# A helical minibinder against a Xanthocytophaga PsbP domain

A phenylalanine projects from a helix of the PsbP C-terminal domain-containing protein from Xanthocytophaga, offering its aromatic ring to a partner. Around it lie polar and charged side chains and several loops. A 63-residue minibinder with two helices was modelled against this surface.

Target sequence: MGFQLKIFLFVLTVWGVGFQGIPKLKKTKLTDQITVSLPDDFHPMTDDEIAAKYFVSRKPTASFSSADRVADFSFNQTTTPGRQQDLAMLKDFFKSGIRSNFTKVDFIQEGVVQINERDFIVLEYTAELRDEDPNSANKGITRQYSYIVYTTIRNKVNVMAFNCPVQVREHWQPIAKEVMNSIKISGK

Starting binder: MTAEELLDLADAKMMKVLAEFRKKYKDGPPQEVLDAIDELLKQGGKIWREAVAVRKRDYERSQ

Modelled complex:
């Protein structure tokens, strides 16, 4: 009796962990050639939601936020030239750019990986940005978790980023990984 | 300057540094090259942070 009960509880614990980590993802079309799967409570961001995330460099090509507005996914088609063979060089450059923008950056992973038969730069990190405006009513430190992938499409860099506050990283980090692994790009 | 104008300046500086980095990048460049790129990008990073500060101020005023 007691041995079988312990095995049963262990099995339930293992199953429960996997169930809590990953919500159902729904396929989303970013362009005619690009799809990603996002949690089904993600919605296209309004201009006010984008403005509230003032550490984003420019308005993205497309962006989506969780229902509670805590996590976001963005897609940017840039004019930065690049070929698939340039990804190792571009990784080193983009890593330096990230380090130069924030007060502190801790890289979790970096590299060139294959996602659904296409090569991507992956940069996963936490970052801090200290408010340096002496007149700001809110002088706190912003701490962000980011999972960013970069690839080239028709010799231009395309960027996809998943972001959330560091405080909720444990919940969102496994979701970000599954979102990025779902990216599919047809054509060249 | 507006946040957009500051972002344009930061982007221009980053593109110049990228162009130089492409010329020097050969199968795992020496640490000296990587350190030099980091140093050159620091100025662009400062401009970018200024743009963020302007954007934050604009958002706060709109609330």

All structures and outcomes here were computed rather than measured, and only experiments could confirm these predictions.

In the starting model, binder residues M14, V17, L18, F21, I37 and L41 surrounded that ring, target F93. Binder E4, D8 and D11 formed salt bridges with target R58, while the end of the second helix lay along target Y54 and F55. Each step changed the parent, meaning the best design up to that point, and was compared with it.

## Step 1: A10Y + A53V + R55Q

This variant ranked far worse than the parent. Binder R55 had packed against target Y54 and hydrogen-bonded to the backbone of target V56 and S57. The shorter, neutral glutamine held no steady contact, and neither did binder positions 10 and 53, before or after. The binder shifted, and its E4 lost the salt bridge to target R58. With three changes together, the loss could not be assigned to one.

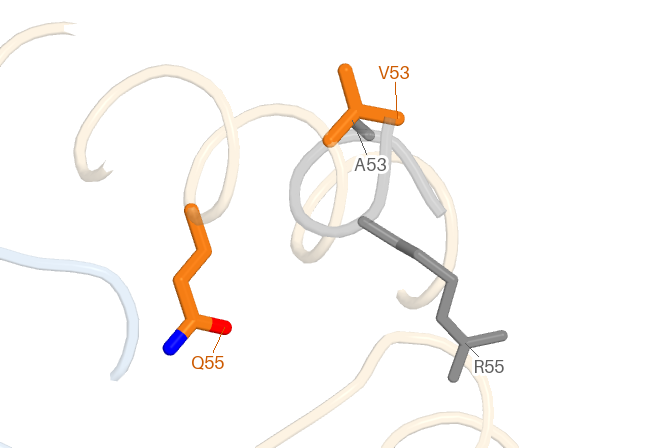
R55Q and A53V with the old binder overlaid on the new pose, old side chains gray and new ones orange; target residues, blue in the close-ups, are too distant to appear here. Each close-up shows one of several predicted models, with close polar atoms joined by dashes; the text goes by what most predictions agree on, which may be fewer bonds.

## Step 2: A10Y

Alone, A10Y was predicted to impair binding severely. The tyrosine reached target N101 with a hydrogen bond that alanine could not make, and binder A3 and L7 gained packing on target F55. However, binder E4 and D8 both lost their salt bridges to target R58, which may have outweighed those gains.

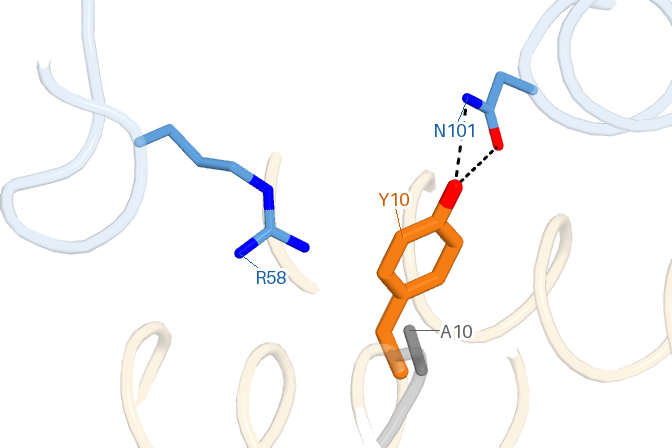
A10Y beside target R58 and N101.

## Step 3: G44A

G44A was inferior by the score. Neither residue touched the target steadily, but nearby binder D38 and L41 lost hydrogen bonds to target S96 and S100, and binder W48 left target N101. Alanine usually stabilizes a helix relative to glycine, yet here its methyl group may have disturbed how the second helix sat.

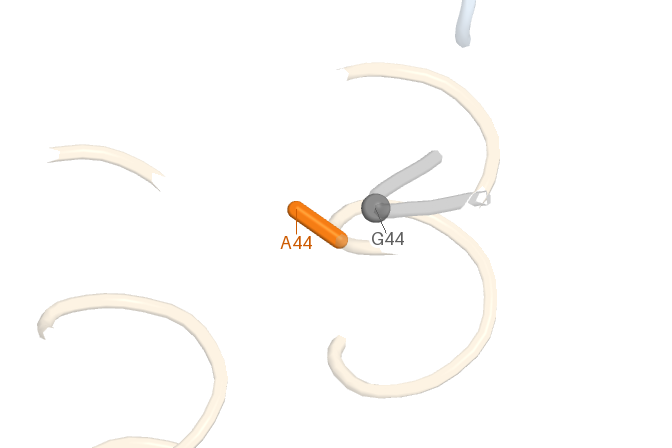
G44A, with no target residue near enough to draw.

## Step 4: F21I + L34Y + D38L

A much weaker binder was expected from this combination, and it could not be placed on the target with confidence. Binder F21 had lain against target M89, D92 and F93, while L34 only grazed target D92. Binder D38 had a hydrogen bond to target S96 and a salt bridge to R99. Leucine can supply neither, and isoleucine lacks phenylalanine's broad face, so either change could have contributed.

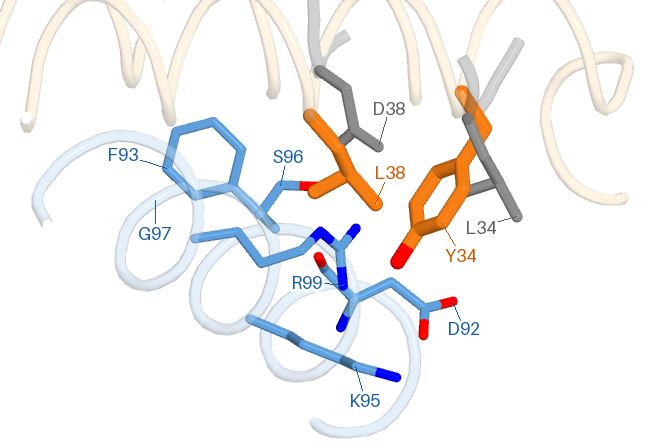
D38L and L34Y, overlaid on the parent's pose, near target D92, F93, S96 and R99.

## Step 5: E4W + V17A + L34H

These changes were predicted to weaken binding greatly, and no reliable pose emerged. Tryptophan removed the charge that had paired binder E4 with target R58, and alanine shortened binder V17, which had touched target F93. Histidine replaced a leucine at the margin of target D92. Their separate effects remained unknown.

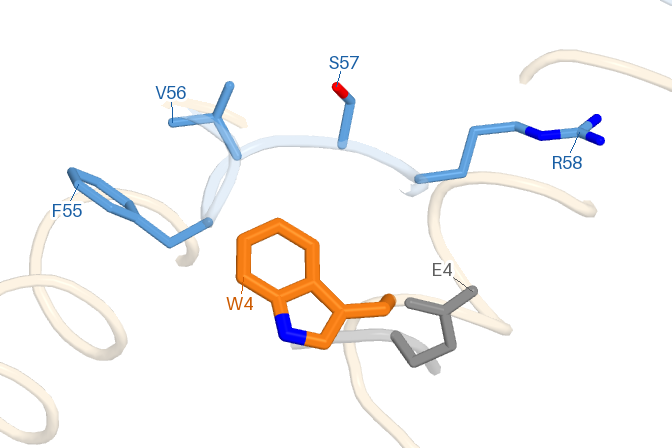
E4W near target F55, V56, S57 and R58.

## Step 6: L18R

L18R ranked far worse, with no dependable placement on the target. Binder L18 had nestled against target L90 and F93. Arginine probably fared poorly because it brought a strongly hydrated charge into this nonpolar contact, where burial would be costly.

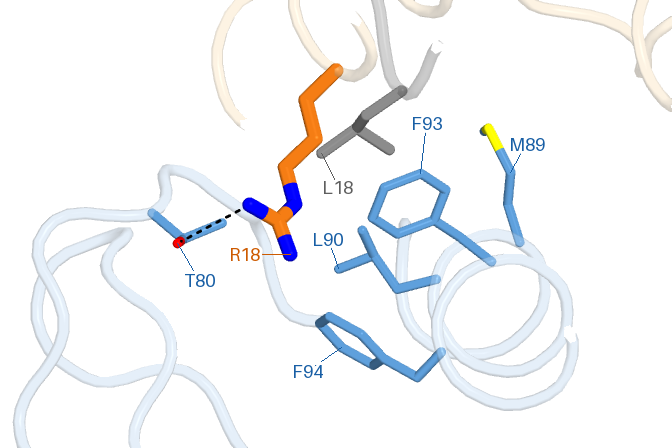
L18R among target M89, L90, F93 and F94.

## Step 7: L7V + I37K + R55I

The variant was far inferior by the score, and its pose was uncertain. Binder L7 had packed on target S57 and R58, and valine offered less reach. Lysine put a charge where binder I37 had met target F93, while isoleucine could not reproduce the hydrogen bonds from binder R55 to the target backbone. Any of these could have mattered.

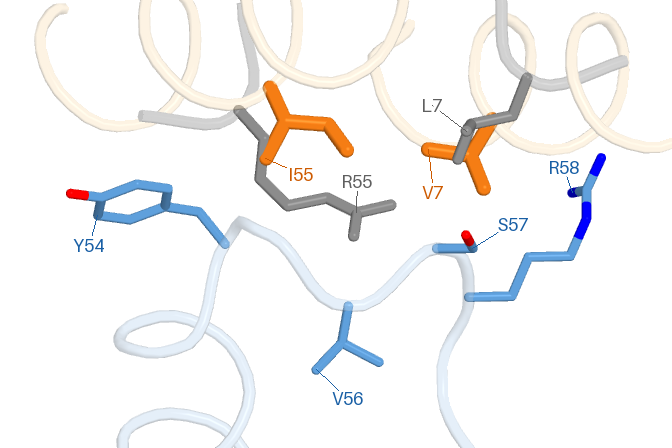
R55I and L7V, overlaid on the parent's pose, near target Y54, V56, S57 and R58.

## Step 8: P30T

P30T was predicted to improve binding and was carried forward as the new parent. Position 30 lay in the loop between the binder's helices and had no steady target contact as either residue. Binder L34, however, now packed on target D92. Replacing the rigid proline may have let the second helix settle differently, though the contacts say little about the cause.

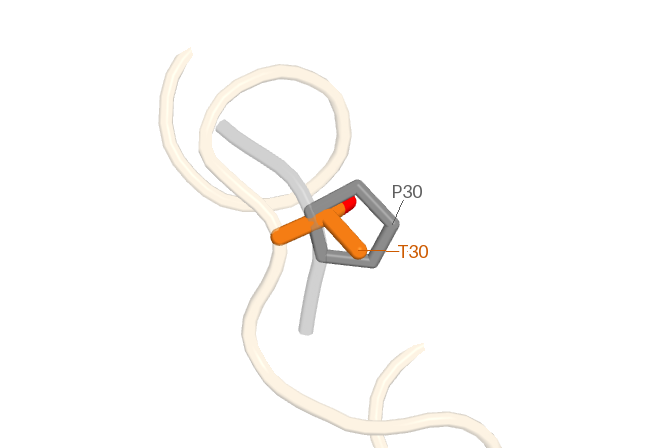
P30T, with no target residue within drawing range.

## Step 9: D8N

With D8N, the design was expected to be a weaker binder than its new parent. The salt bridge from binder D8 to target R58 became a hydrogen bond from neutral asparagine. Binder L34 also left target D92, and binder W48 left target F102, although other contacts formed. In this setting, the lost charge attraction plausibly contributed.

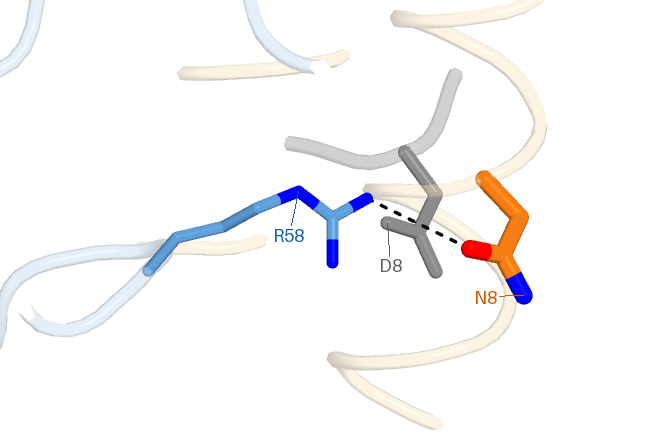
D8N next to target R58.

## Step 10: E4W + M15Y + G45S

Together these changes ranked far worse, despite adding contacts. Binder Y15 kept methionine's packing on target T80 and added a hydrogen bond to T79. Binder S45 packed on target S100 and bonded to its backbone, where glycine had hardly made contact. But binder W4 traded the salt bridge to target R58 for packing on S57, and binder L7 also left that arginine. The additions apparently did not repay the losses.

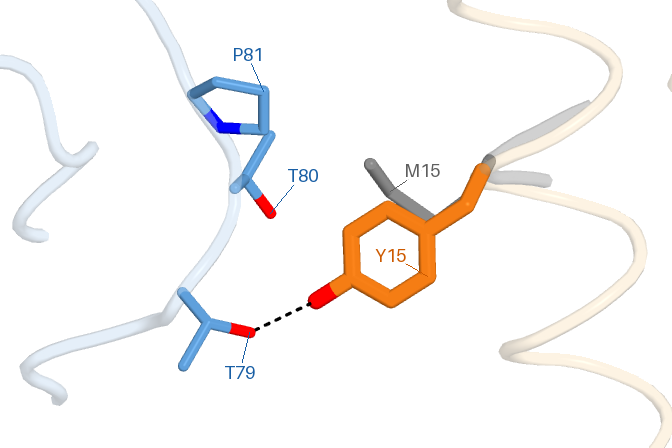
M15Y beside target T79, T80 and P81.

## Step 11: R22K + D38W + R49K

Binding was predicted to be greatly impaired, and the pose moved. Binder K22 still packed on target M89 but lost arginine's salt bridge to target D86 and hydrogen bond to the P81 backbone. Binder W38 rested against target R99 and S100 in place of aspartate's polar bonds. Binder K49 retained none of arginine's contacts with target S100, N101 and L129. Preserving both positive charges had not preserved their interactions.

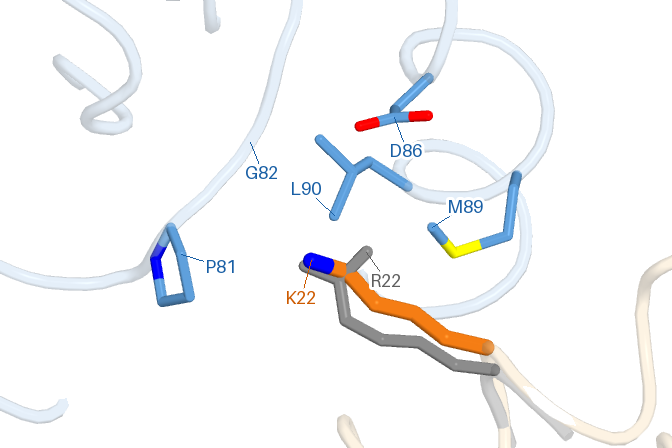
R22K near target P81, D86 and M89.

## Step 12: R49K

By itself, R49K ranked worse. Binder R49 had hydrogen-bonded to the backbone of target S100 and N101 and packed on N101 and L129, whereas lysine only brushed N101. Arginine's flat guanidinium group can donate hydrogen bonds in several directions, so its geometry seemed to matter beyond its charge.

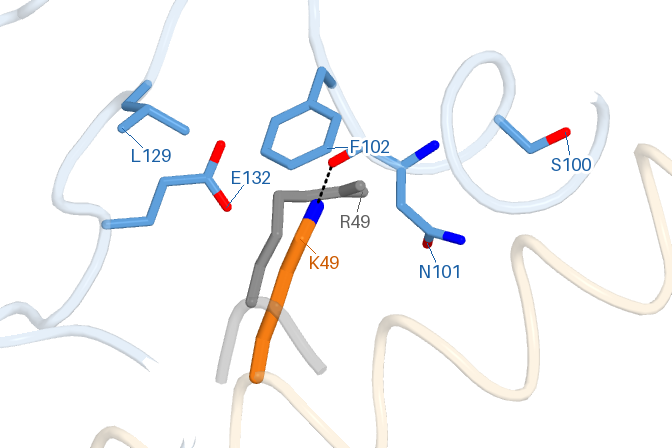
R49K near target S100, N101, L129 and E132.

## Step 13: D8N + A10Y + A53V

This combination was superior by the score and became the parent. Binder N8 again replaced a salt bridge to target R58 with a hydrogen bond, and Y10 bonded to target N101. Binder V53 packed on target D133, where alanine had made no steady contact. Binder A3 and L7 gained packing on target F55, and binder L18 on target M89, while binder M15 left target T80.

D8N and A10Y had each fared poorly alone, the latter before P30T was present, and A53V was never tested singly. The gain therefore belonged to the combination in this background, perhaps because it seated the first helix differently.

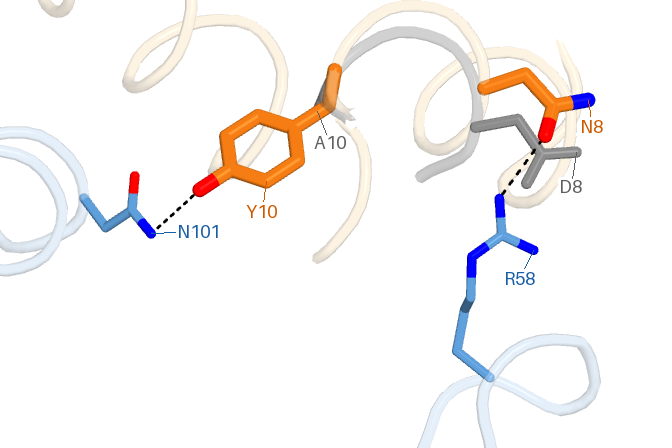
D8N and A10Y with target R58 and N101.

## Step 14: L7R + R49M + R55K

These changes were predicted to weaken binding sharply, leaving no trustworthy pose. Binder L7 had packed on target F55 and R58, so arginine there risked charge repulsion. Methionine could not maintain binder R49's hydrogen bond to the target S100 backbone or its salt bridge to target E132. Lysine replaced binder R55, which by then bonded to the backbone of target A51 and A52 and packed on Y54 and F55. No single cause could be separated.

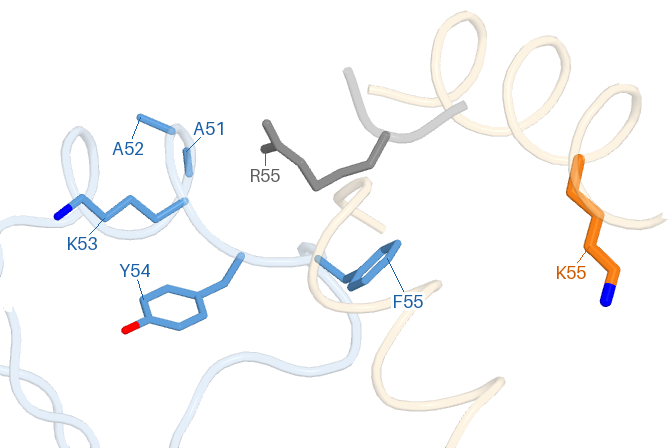
R55K, overlaid on the parent's pose, near target A51, A52, Y54 and F55.

## Step 15: M14W + Y25L + W48L

The result was expected to be a far weaker binder, and its position on the target was unresolved. Tryptophan added bulk where binder M14 had met target F93. Leucine removed the hydroxyl with which binder Y25 could bond to target D92 and the A88 backbone. The other leucine offered less surface than binder W48 had presented to target F55 and N101. Crowding and lost contacts were both possible explanations.

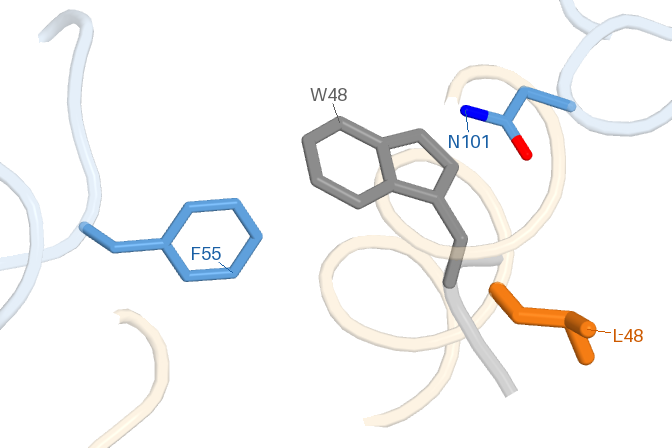
W48L, overlaid on the parent's pose, beside target F55 and N101.

## Step 16: L18F + F21Q + R22A

This variant ranked far worse and gave no convincing pose. Binder L18 and F21 had both packed on target M89 and F93; one became bulkier and the other polar. Alanine removed binder R22's salt bridge to target D86, along with its proximity to the like charge of target R83. Jointly, the changes probably disrupted the fit around the nonpolar patch.

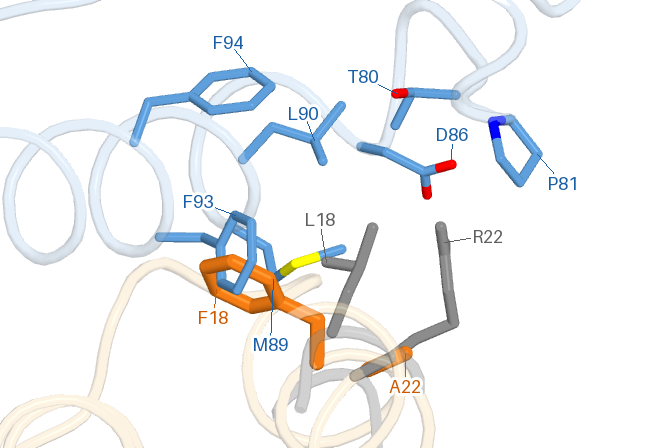
L18F and R22A, overlaid on the parent's pose, near target D86, M89, L90 and F93.

## The final design and the target's preferences

The best design came from step 13 and carried D8N + A10Y + P30T + A53V. It ranked far better than the start, with a confidently predicted interface.

Final binder: MTAEELLNLYDAKMMKVLAEFRKKYKDGPTQEVLDAIDELLKQGGKIWREAVVVRKRDYERSQ

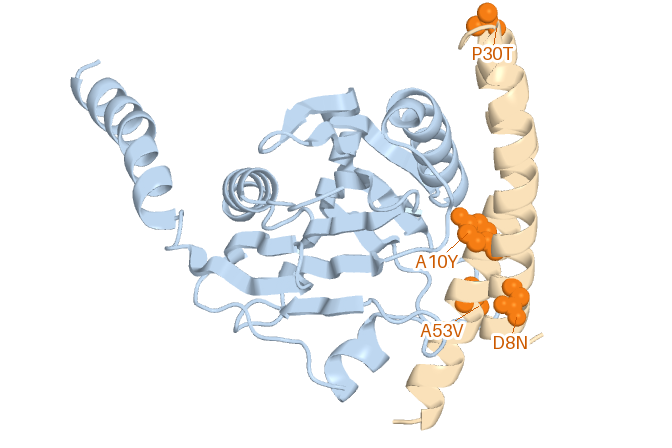
The final complex, with the target pale blue, the binder pale orange and side chains that differ from the start as orange spheres.

The predictions favored a nonpolar cradle for target F93, built from binder M14, V17, L18, F21, I37 and L41, with L18 and F21 also covering target M89. Around it, they favored binder Y25 against target D92, acidic D11 and D38 opposite target R58 and R99, and R22 opposite target D86. Binder L7 and W48 packed on target F55, while arginines at binder positions 49 and 55 bonded to the target backbone. Many of these roles rested on modelled contacts or grouped changes rather than single tests.

Single changes argued most directly against a charged arginine at binder position 18, lysine at 49 and alanine at 44, and in favor of threonine over proline at 30. Binder N8 and Y10 were favored only together, alongside V53 and T30. The predictions thus supported keeping the nonpolar center and its polar rim, and judging added contacts by what they displaced elsewhere.